A surface of glycine-rich loop, exposed nonpolar side chains and scattered charges asks a binder to bury hydrophobic area without leaving polar groups stranded away from water. That was the problem posed here to a nanobody by a PTS EIIB type-2 domain-containing protein from Bacillota.

Target sequence: MKEKVTILCCCGAGICTSNYLREEIEDRIKQEGLKNVKVVLCRVNDVDEAINNADLLVTTVEMKSDYPVPMIRALGIMLDDKAAKKALDEIIAEVRKIQQ

Starting nanobody: QWQLVESGGGLVQAGGSLRLSCTASGFDKDPILMGWYRQTAGNEREWVAFILVGGFTVYADSVKGRFTISRDNAKNTVYLQMNSLKPEDTAVYYCAAREFRRRGGKKYWGQGTPVTVSS

The predicted pose of the binder on its target:
Amino acid sequence: MKEKVTILCCCGAGICTSNYLREEIEDRIKQEGLKNVKVVLCRVNDVDEAINNADLLVTTVEMKSDYPVPMIRALGIMLDDKAAKKALDEIIAEVRKIQQ
Amino acid sequence: QWQLVESGGGLVQAGGSLRLSCTASGFDKDPILMGWYRQTAGNEREWVAFILVGGFTVYADSVKGRFTISRDNAKNTVYLQMNSLKPEDTAVYYCAAREFRRRGGKKYWGQGTPVTVSS
Repeated sequence: MKEKVTILCCCGAGICTSNYLREEIEDRIKQEGLKNVKVVLCRVNDVDEAINNADLLVTTVEMKSDYPVPMIRALGIMLDDKAAKKALDEIIAEVRKIQQ
Repeated sequence: QWQLVESGGGLVQAGGSLRLSCTASGFDKDPILMGWYRQTAGNEREWVAFILVGGFTVYADSVKGRFTISRDNAKNTVYLQMNSLKPEDTAVYYCAAREFRRRGGKKYWGQGTPVTVSS
């Protein structure tokens, strides 16, 4: 159980897409009333180093490595409202599990 | 003026193949997520396959292994190769593009190209 959760958010596209992904996750966290959750952007090439400080990996691209934290594929956030809801529900469920 | 122009739809027997094309013009913003949605009568459009500006692809579970999305940058054209088609794939297929900004972005739609897969 951890009170603080760091979400490492990795997008293979440009900065505007990365910020959009982060903002959608942050808005949903706020809507759920979750506390002590931090979202950190990361380039794909930097994940191996940054993962050591993360509790959850959220990515829009295929990742090759077995990381020591849960991984959620969240490209749905960028596709439509239904796919976004499904992806955000998964992220929230995992954050709650970690904080419990 | 932006445009998305689709082609390649039609009637095909189950087990057959079709290749859809979508040519984009007039888009002036990065990044662009491009791909395909489909819609059956009485239902909402559902996403099918998308390609990110960096070349990464994503597929709906129902089409994985059967459909392949690709992009020809020289022609600014996105293709959907649809193999092993099933009657359940019958739909109007829409090319779509998204641009992203902080707090949203715009969605762009083609006019749709109908695909019918007969038993």

All structures and outcomes here come from computed predictions of the interface, with no affinities measured. Each variant was made from, and compared with, the parent sequence, meaning the best design up to that point. Residues are numbered sequentially along each chain, without an antibody numbering scheme.

## Variant 1

Phe100Ile/Arg102Trp, both in CDR3, was predicted to impair binding. It exchanged an aromatic ring for a branched chain and a positive charge for an indole. Neither this variant nor the starting nanobody could be placed reliably on the target, so contacts offered no explanation.

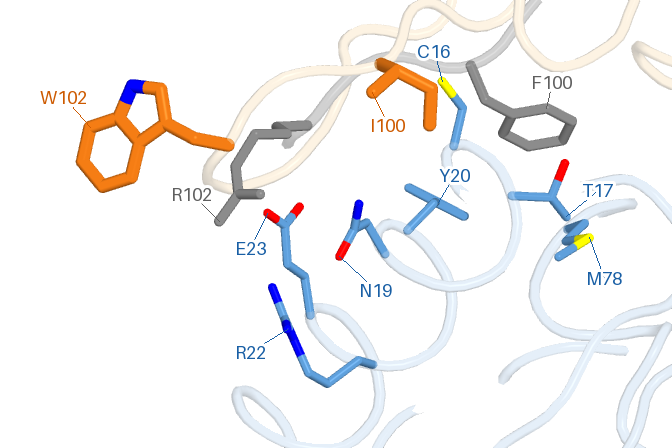
Phe100Ile/Arg102Trp, with old side chains in gray, new ones in orange, and target residues including Cys16, Tyr20 and Glu23 in blue. Only one of the repeated predictions is pictured each time, with dashes for its possible hydrogen bonds; the text goes by what most predictions agree on, which may be fewer bonds.

## Variant 2

Pro31Trp/Phe50Trp/Phe100Trp had lower predicted affinity than the starting sequence. A tryptophan in every CDR added considerable aromatic surface, but the binding orientation remained unresolved.

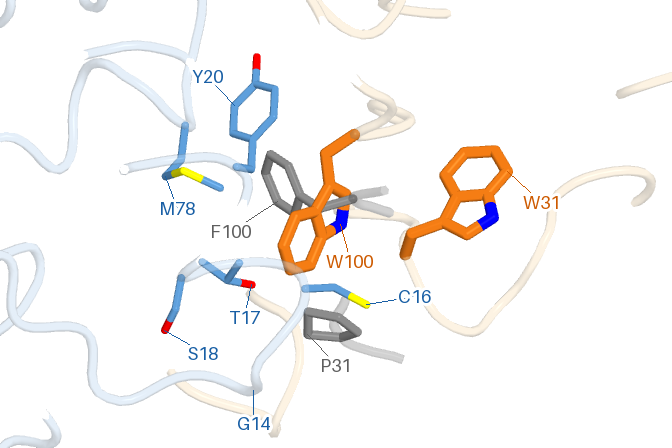
Phe100Trp and Pro31Trp, with target Gly14, Cys16, Thr17, Tyr20 and Met78.

## Variant 3

Val58Ser/Arg103Asn was predicted to diminish binding. These neutral polar replacements in CDR2 and CDR3 gave no dependable model of the complex from which to read a cause.

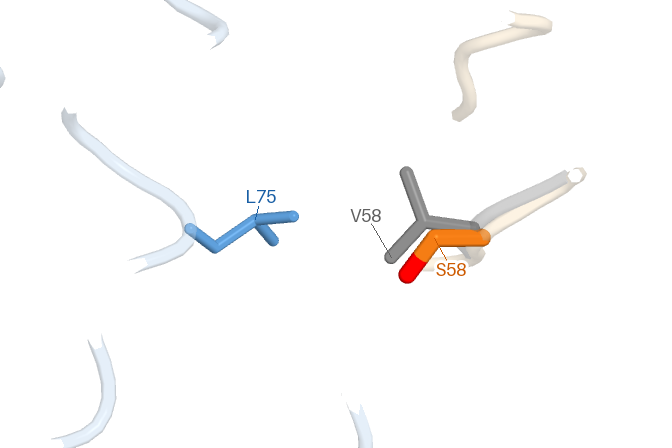
Val58Ser with target Leu75, the old binder laid onto the new pose.

## Variant 4

Phe50His/Phe56Tyr/Phe100Trp was predicted to be damaging. Each new ring could form hydrogen bonds, but the placement was too uncertain to identify partners. The starting design remained the parent sequence.

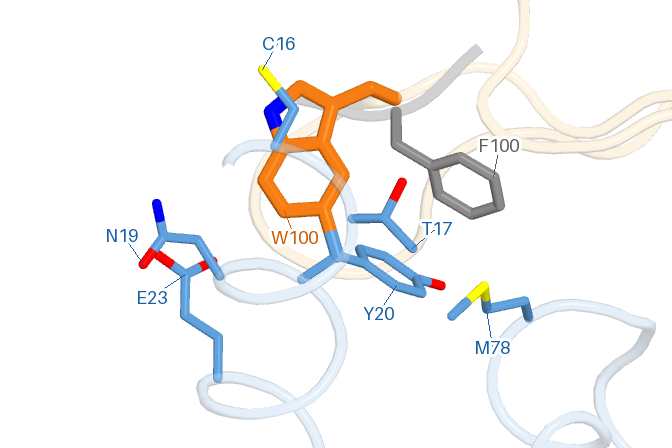
Phe100Trp with target Cys16, Thr17, Tyr20 and Met78.

## Variant 5

Leu52Phe/Gly105Leu/Lys107His was predicted to improve binding and became the parent sequence. A defined complex now emerged. In CDR2, Phe52 lay against target Cys11 and Ala13, while in CDR3, Leu105 met target Tyr20 and Met78, and His107 grazed target Leu79. Nonpolar anchors on two loops plausibly settled the orientation, though no single change could be credited.

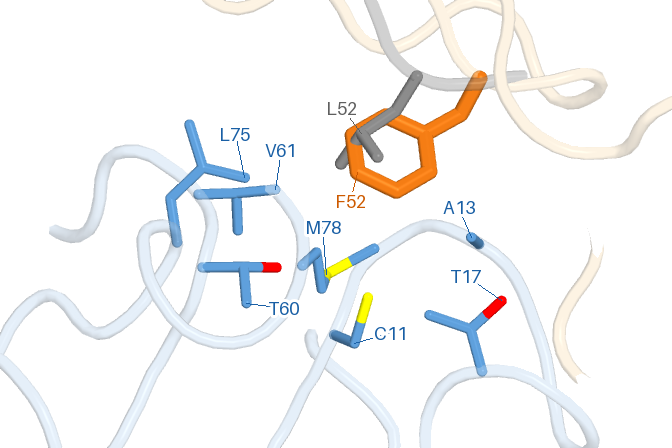
Leu52Phe with target Cys11, Ala13, Thr60, Val61 and Leu75.

## Variant 6

Gly54Asp/Arg103Asn was predicted to boost binding, and both changes were kept. Where Gly54 had made no lasting contact, Asp54 rested against target Gly12 and Ala13 and hydrogen-bonded to the target's Gly14 backbone. Glycine-rich loops often expose amides that suit a carboxylate, a possible reason for the gain. Binder position 103 had no stable contact before or after. Elsewhere, binder Phe52 gained target Leu75, and binder Phe100 lost target Thr17.

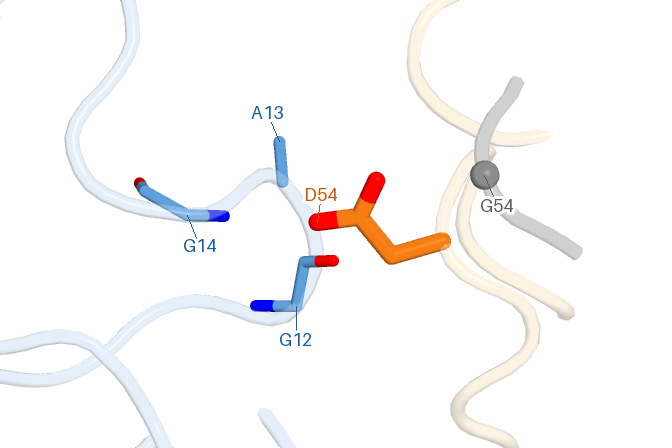
Gly54Asp with target Gly12, Ala13 and Gly14.

## Variant 7

With Val58Ser/Phe100Leu, predicted affinity was lower. Val58 had covered target Val61 and Leu75, whereas serine only skimmed that area. Leu100 kept the phenylalanine's contact with target Tyr20 and added target Cys16. Binder Thr57 gained a backbone hydrogen bond with target Glu62, but binder Tyr37 lost its bond to the target's Leu79 backbone. The cost could not be assigned to either change.

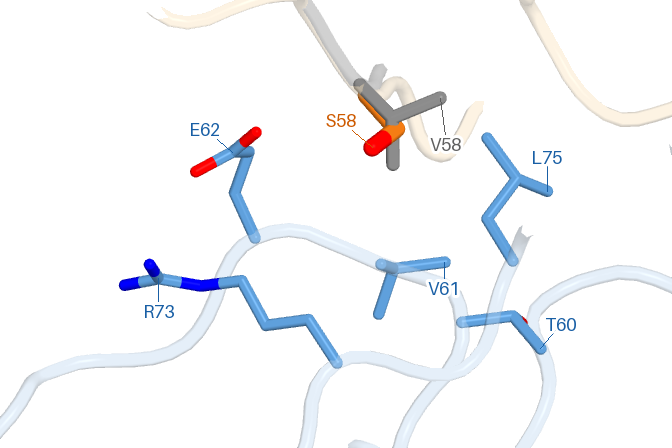
Val58Ser with target Thr60, Val61, Glu62 and Leu75.

## Variant 8

Leu33Trp/Phe56Ile was predicted to impair binding severely. Leu33 in CDR1 had touched target Met78, and Phe56 in CDR2 had spanned target Gly12, Val44 and Val61. Afterward, the nanobody had no reliable placement. Crowding by tryptophan, loss of the phenyl ring, or both may have been responsible.

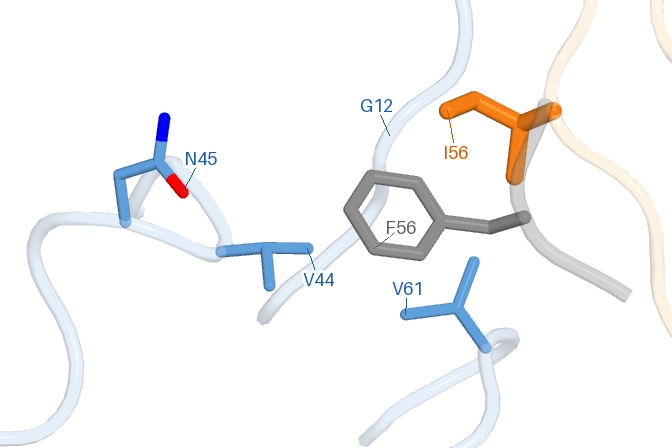
Phe56Ile with target Gly12, Val44, Asn45 and Val61.

## Variant 9

Val58Ser/Arg98Ile gave much higher predicted affinity and was carried forward. Arg98 in CDR3 had only brushed target Met78 and Leu79, whereas isoleucine settled against that leucine, a natural hydrophobic pairing. Ser58 gave up valine's contact with target Val61, retained target Leu75 and hydrogen-bonded to the target's Thr60 backbone. Binder Tyr37 moved its hydrogen bond from target Leu79 to Asp80, and binder Phe50 gained target Leu75.

Variant 7 had put Val58Ser into the same parent sequence, so the accompanying change made the difference, although Arg98Ile was never tested alone.

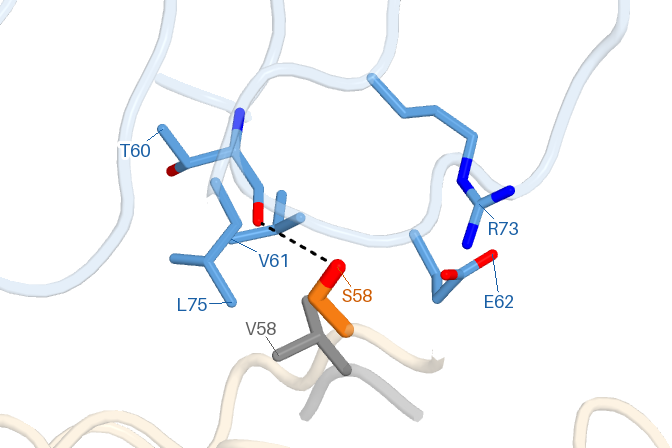
Val58Ser with target Thr60, Val61, Glu62, Arg73 and Leu75.

## Variant 10

Phe52Tyr/Ser58Thr was predicted to diminish binding. Tyr52 hydrogen-bonded to target Thr60 but lost the phenylalanine's contacts with target Cys11, Leu75 and Met78. Thr58 bonded to target Glu62 in place of the Thr60 backbone, and binder His107 gained a bond to the target's Met78 backbone. The new polar contacts apparently did not repay what this pair displaced.

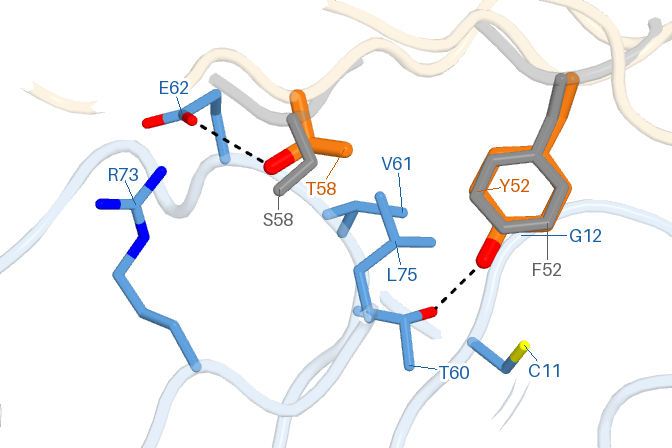
Phe52Tyr/Ser58Thr with target Cys11, Thr60, Val61, Glu62 and Leu75.

## Variant 11

Phe52Tyr/Phe56Pro/Ser58Asp was predicted to be highly damaging. The original residues had together engaged target Gly12, Val44, Thr60, Val61 and Leu75, among others; with their replacements, no trustworthy complex formed. Proline removed an aromatic face and constrained the backbone, while aspartate brought charge to a partly nonpolar site. Either could have contributed.

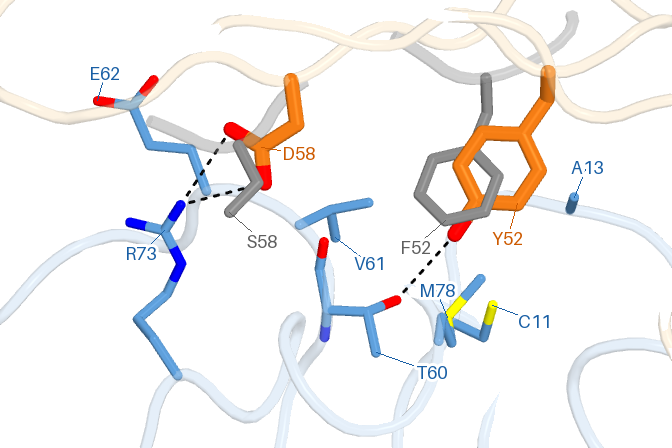
Phe52Tyr and Ser58Asp with target Cys11, Thr60, Val61, Glu62 and Arg73.

## Variant 12

For Phe56Val/His107Leu, predicted affinity was far lower, and the binding orientation became uncertain. Valine was probably too short to bridge target Gly12, Val44 and Val61 as phenylalanine had. His107 had contacted target Leu79 and Asp80 and hydrogen-bonded to the former's backbone, which a leucine side chain cannot do. The two effects were not separable.

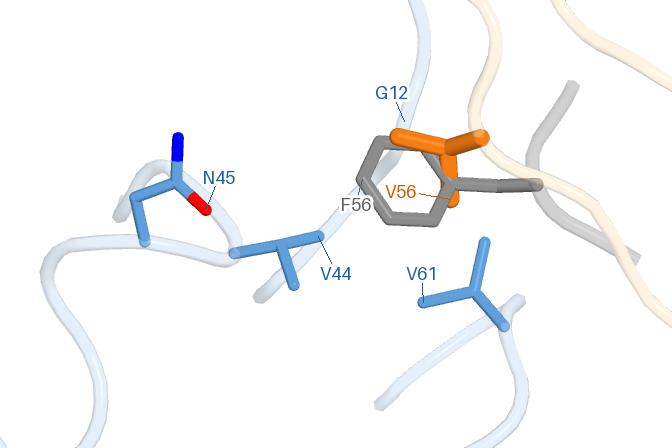
Phe56Val with target Gly12, Val44, Asn45 and Val61.

## Variant 13

Val53Ser/Thr57Val, in CDR2, was predicted to be advantageous and became the parent sequence. Binder position 53 stayed in marginal contact with target Ala13. Val57 preserved threonine's backbone-to-backbone hydrogen bond with target Glu62 and also nestled against that residue, while binder Tyr37 lost its packing against target Asp80. A closer fit at 57 or a more polar residue at the lightly engaged 53 may have helped.

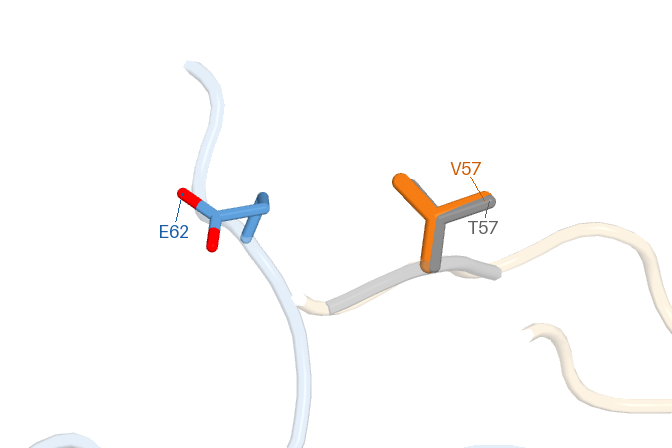
Thr57Val with target Glu62.

## Variant 14

Phe56Trp/Ser58Phe was predicted to diminish binding sharply. Trp56 reached target Ala13 but lost target Val44, and Phe58 lay against target Thr60, Val61 and Leu75 without serine's hydrogen bond. The nanobody shifted, breaking its contacts from Tyr37 to target Asp80, Phe50 to target Leu75, and Phe52 to target Cys11. Although other contacts formed, the larger rings seemed not to fit the original arrangement.

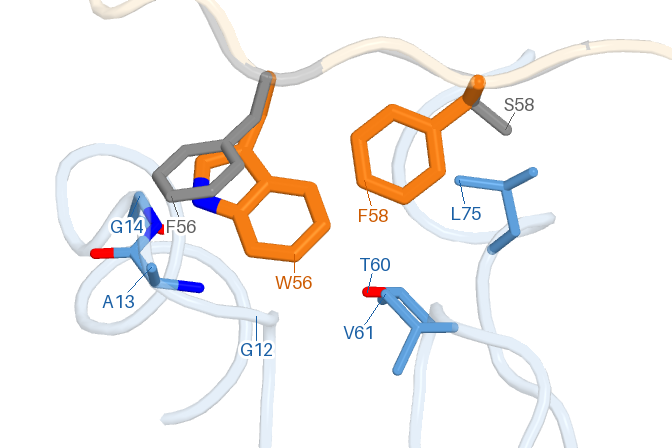
Phe56Trp/Ser58Phe with target Gly12, Ala13, Thr60, Val61 and Leu75, the old binder laid onto the new pose.

## Variant 15

Phe52Tyr/Phe100Leu was predicted to be tolerated, with essentially no change in binding, and was not adopted. This time Tyr52 kept the phenylalanine's contacts while hydrogen-bonding to target Thr60. Leu100 held target Tyr20 but traded target Thr17 and Met78 for Cys16. Elsewhere, the binder gained contacts at target Leu75 and Asp80 and lost some at target Gly12 and Ala13. Gains and losses may have cancelled.

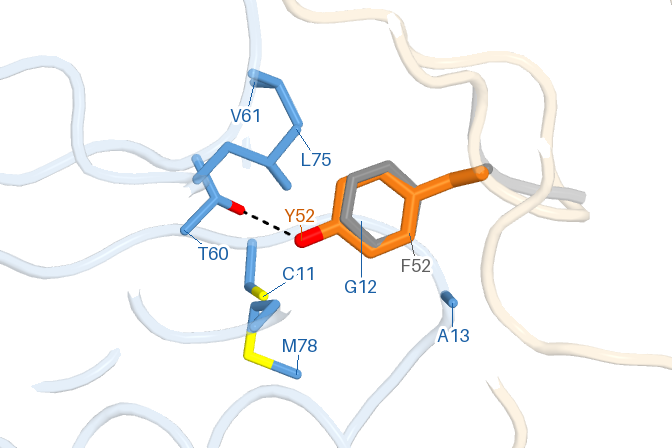
Phe52Tyr with target Cys11, Ala13, Thr60, Val61 and Leu75.

## Variant 16

Asp54Leu/Gly104Met was predicted to impair binding. Asp54 had fitted against target Gly12 and Ala13, by now hydrogen-bonding to the latter's backbone, whereas leucine made only glancing contact. Met104 found no stable partner where glycine had grazed target Tyr20. Despite added packing elsewhere, the result suggested that the target loop preferred a hydrogen-bonding partner.

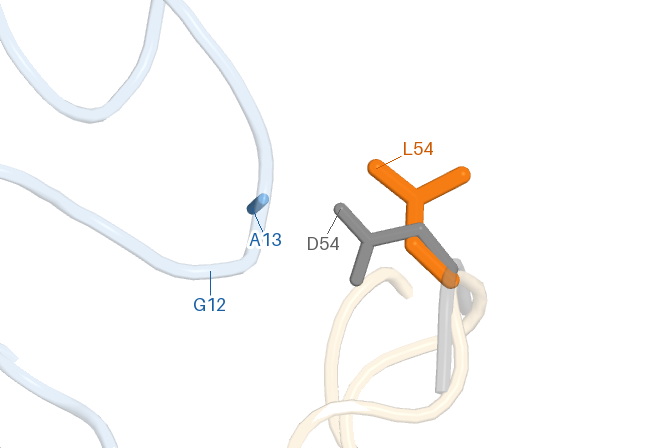
Asp54Leu with target Gly12 and Ala13.

## Variant 17

Phe52Ser/Ser58Met had much lower predicted affinity. Of the broad target patch beneath binder Phe52, serine reached only Ala13. Met58 touched target Leu75 and Met78 but lost the bond to the target's Thr60 backbone. The nanobody moved, and its Tyr37, Phe50 and Asp54 each lost a contact, consistent with disruption of the interface's center.

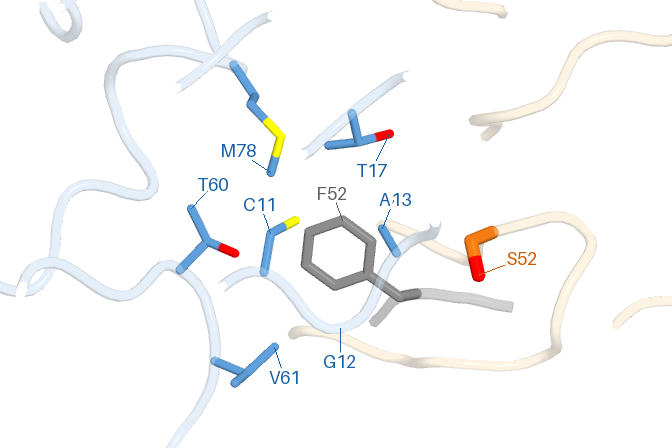
Phe52Ser with target Cys11, Gly12, Ala13, Thr60 and Val61.

## The resulting design

The best design was variant 13, with far higher predicted affinity than the start and a confidently modelled interface. It carried Leu52Phe/Val53Ser/Gly54Asp/Thr57Val/Val58Ser/Arg98Ile/Arg103Asn/Gly105Leu/Lys107His.

Final sequence: QWQLVESGGGLVQAGGSLRLSCTASGFDKDPILMGWYRQTAGNEREWVAFIFSDGFVSYADSVKGRFTISRDNAKNTVYLQMNSLKPEDTAVYYCAAIEFRRNGLKHYWGQGTPVTVSS

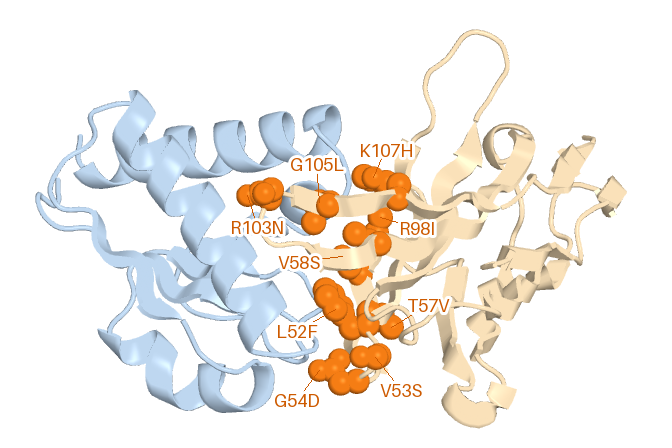
The whole final complex, with the target in pale blue, the binder in pale orange and side chains that differ from the start as orange spheres.

## What this target wants from a binder

The predictions favored an aromatic center in CDR2, with Phe52 over target Cys11 to Ala13, Thr60, Val61 and Leu75, and Phe56 bridging target Gly12, Val44 and Val61. Beside these rings, they favored short polar side chains that could bond to target backbone: Asp54 at the glycine-rich loop and Ser58 at target Thr60. Hydrophobic binder residues Trp47, Phe50, Ile98, Phe100 and Leu105 together covered target Tyr20, Leu75, Met78 and Leu79.

Polar contacts completed the modelled interface. Binder Tyr37 bonded to target Asp80, binder His107 to the target's Leu79 backbone, and the backbones of binder Val57 and Tyr59 to target Glu62. Framework Glu44, Asp61 and Lys64, never varied, formed salt bridges with target Lys82, Arg73 and Glu62, respectively.

The predictions disfavored variants that replaced binder Phe56, shrank position 52 to serine, put leucine at 54, or brought bulk or charge to 58. Every variant that added tryptophan also fared worse, while Tyr52 and Leu100 depended on context. Because changes always came in groups, these preferences remain inferences from combinations.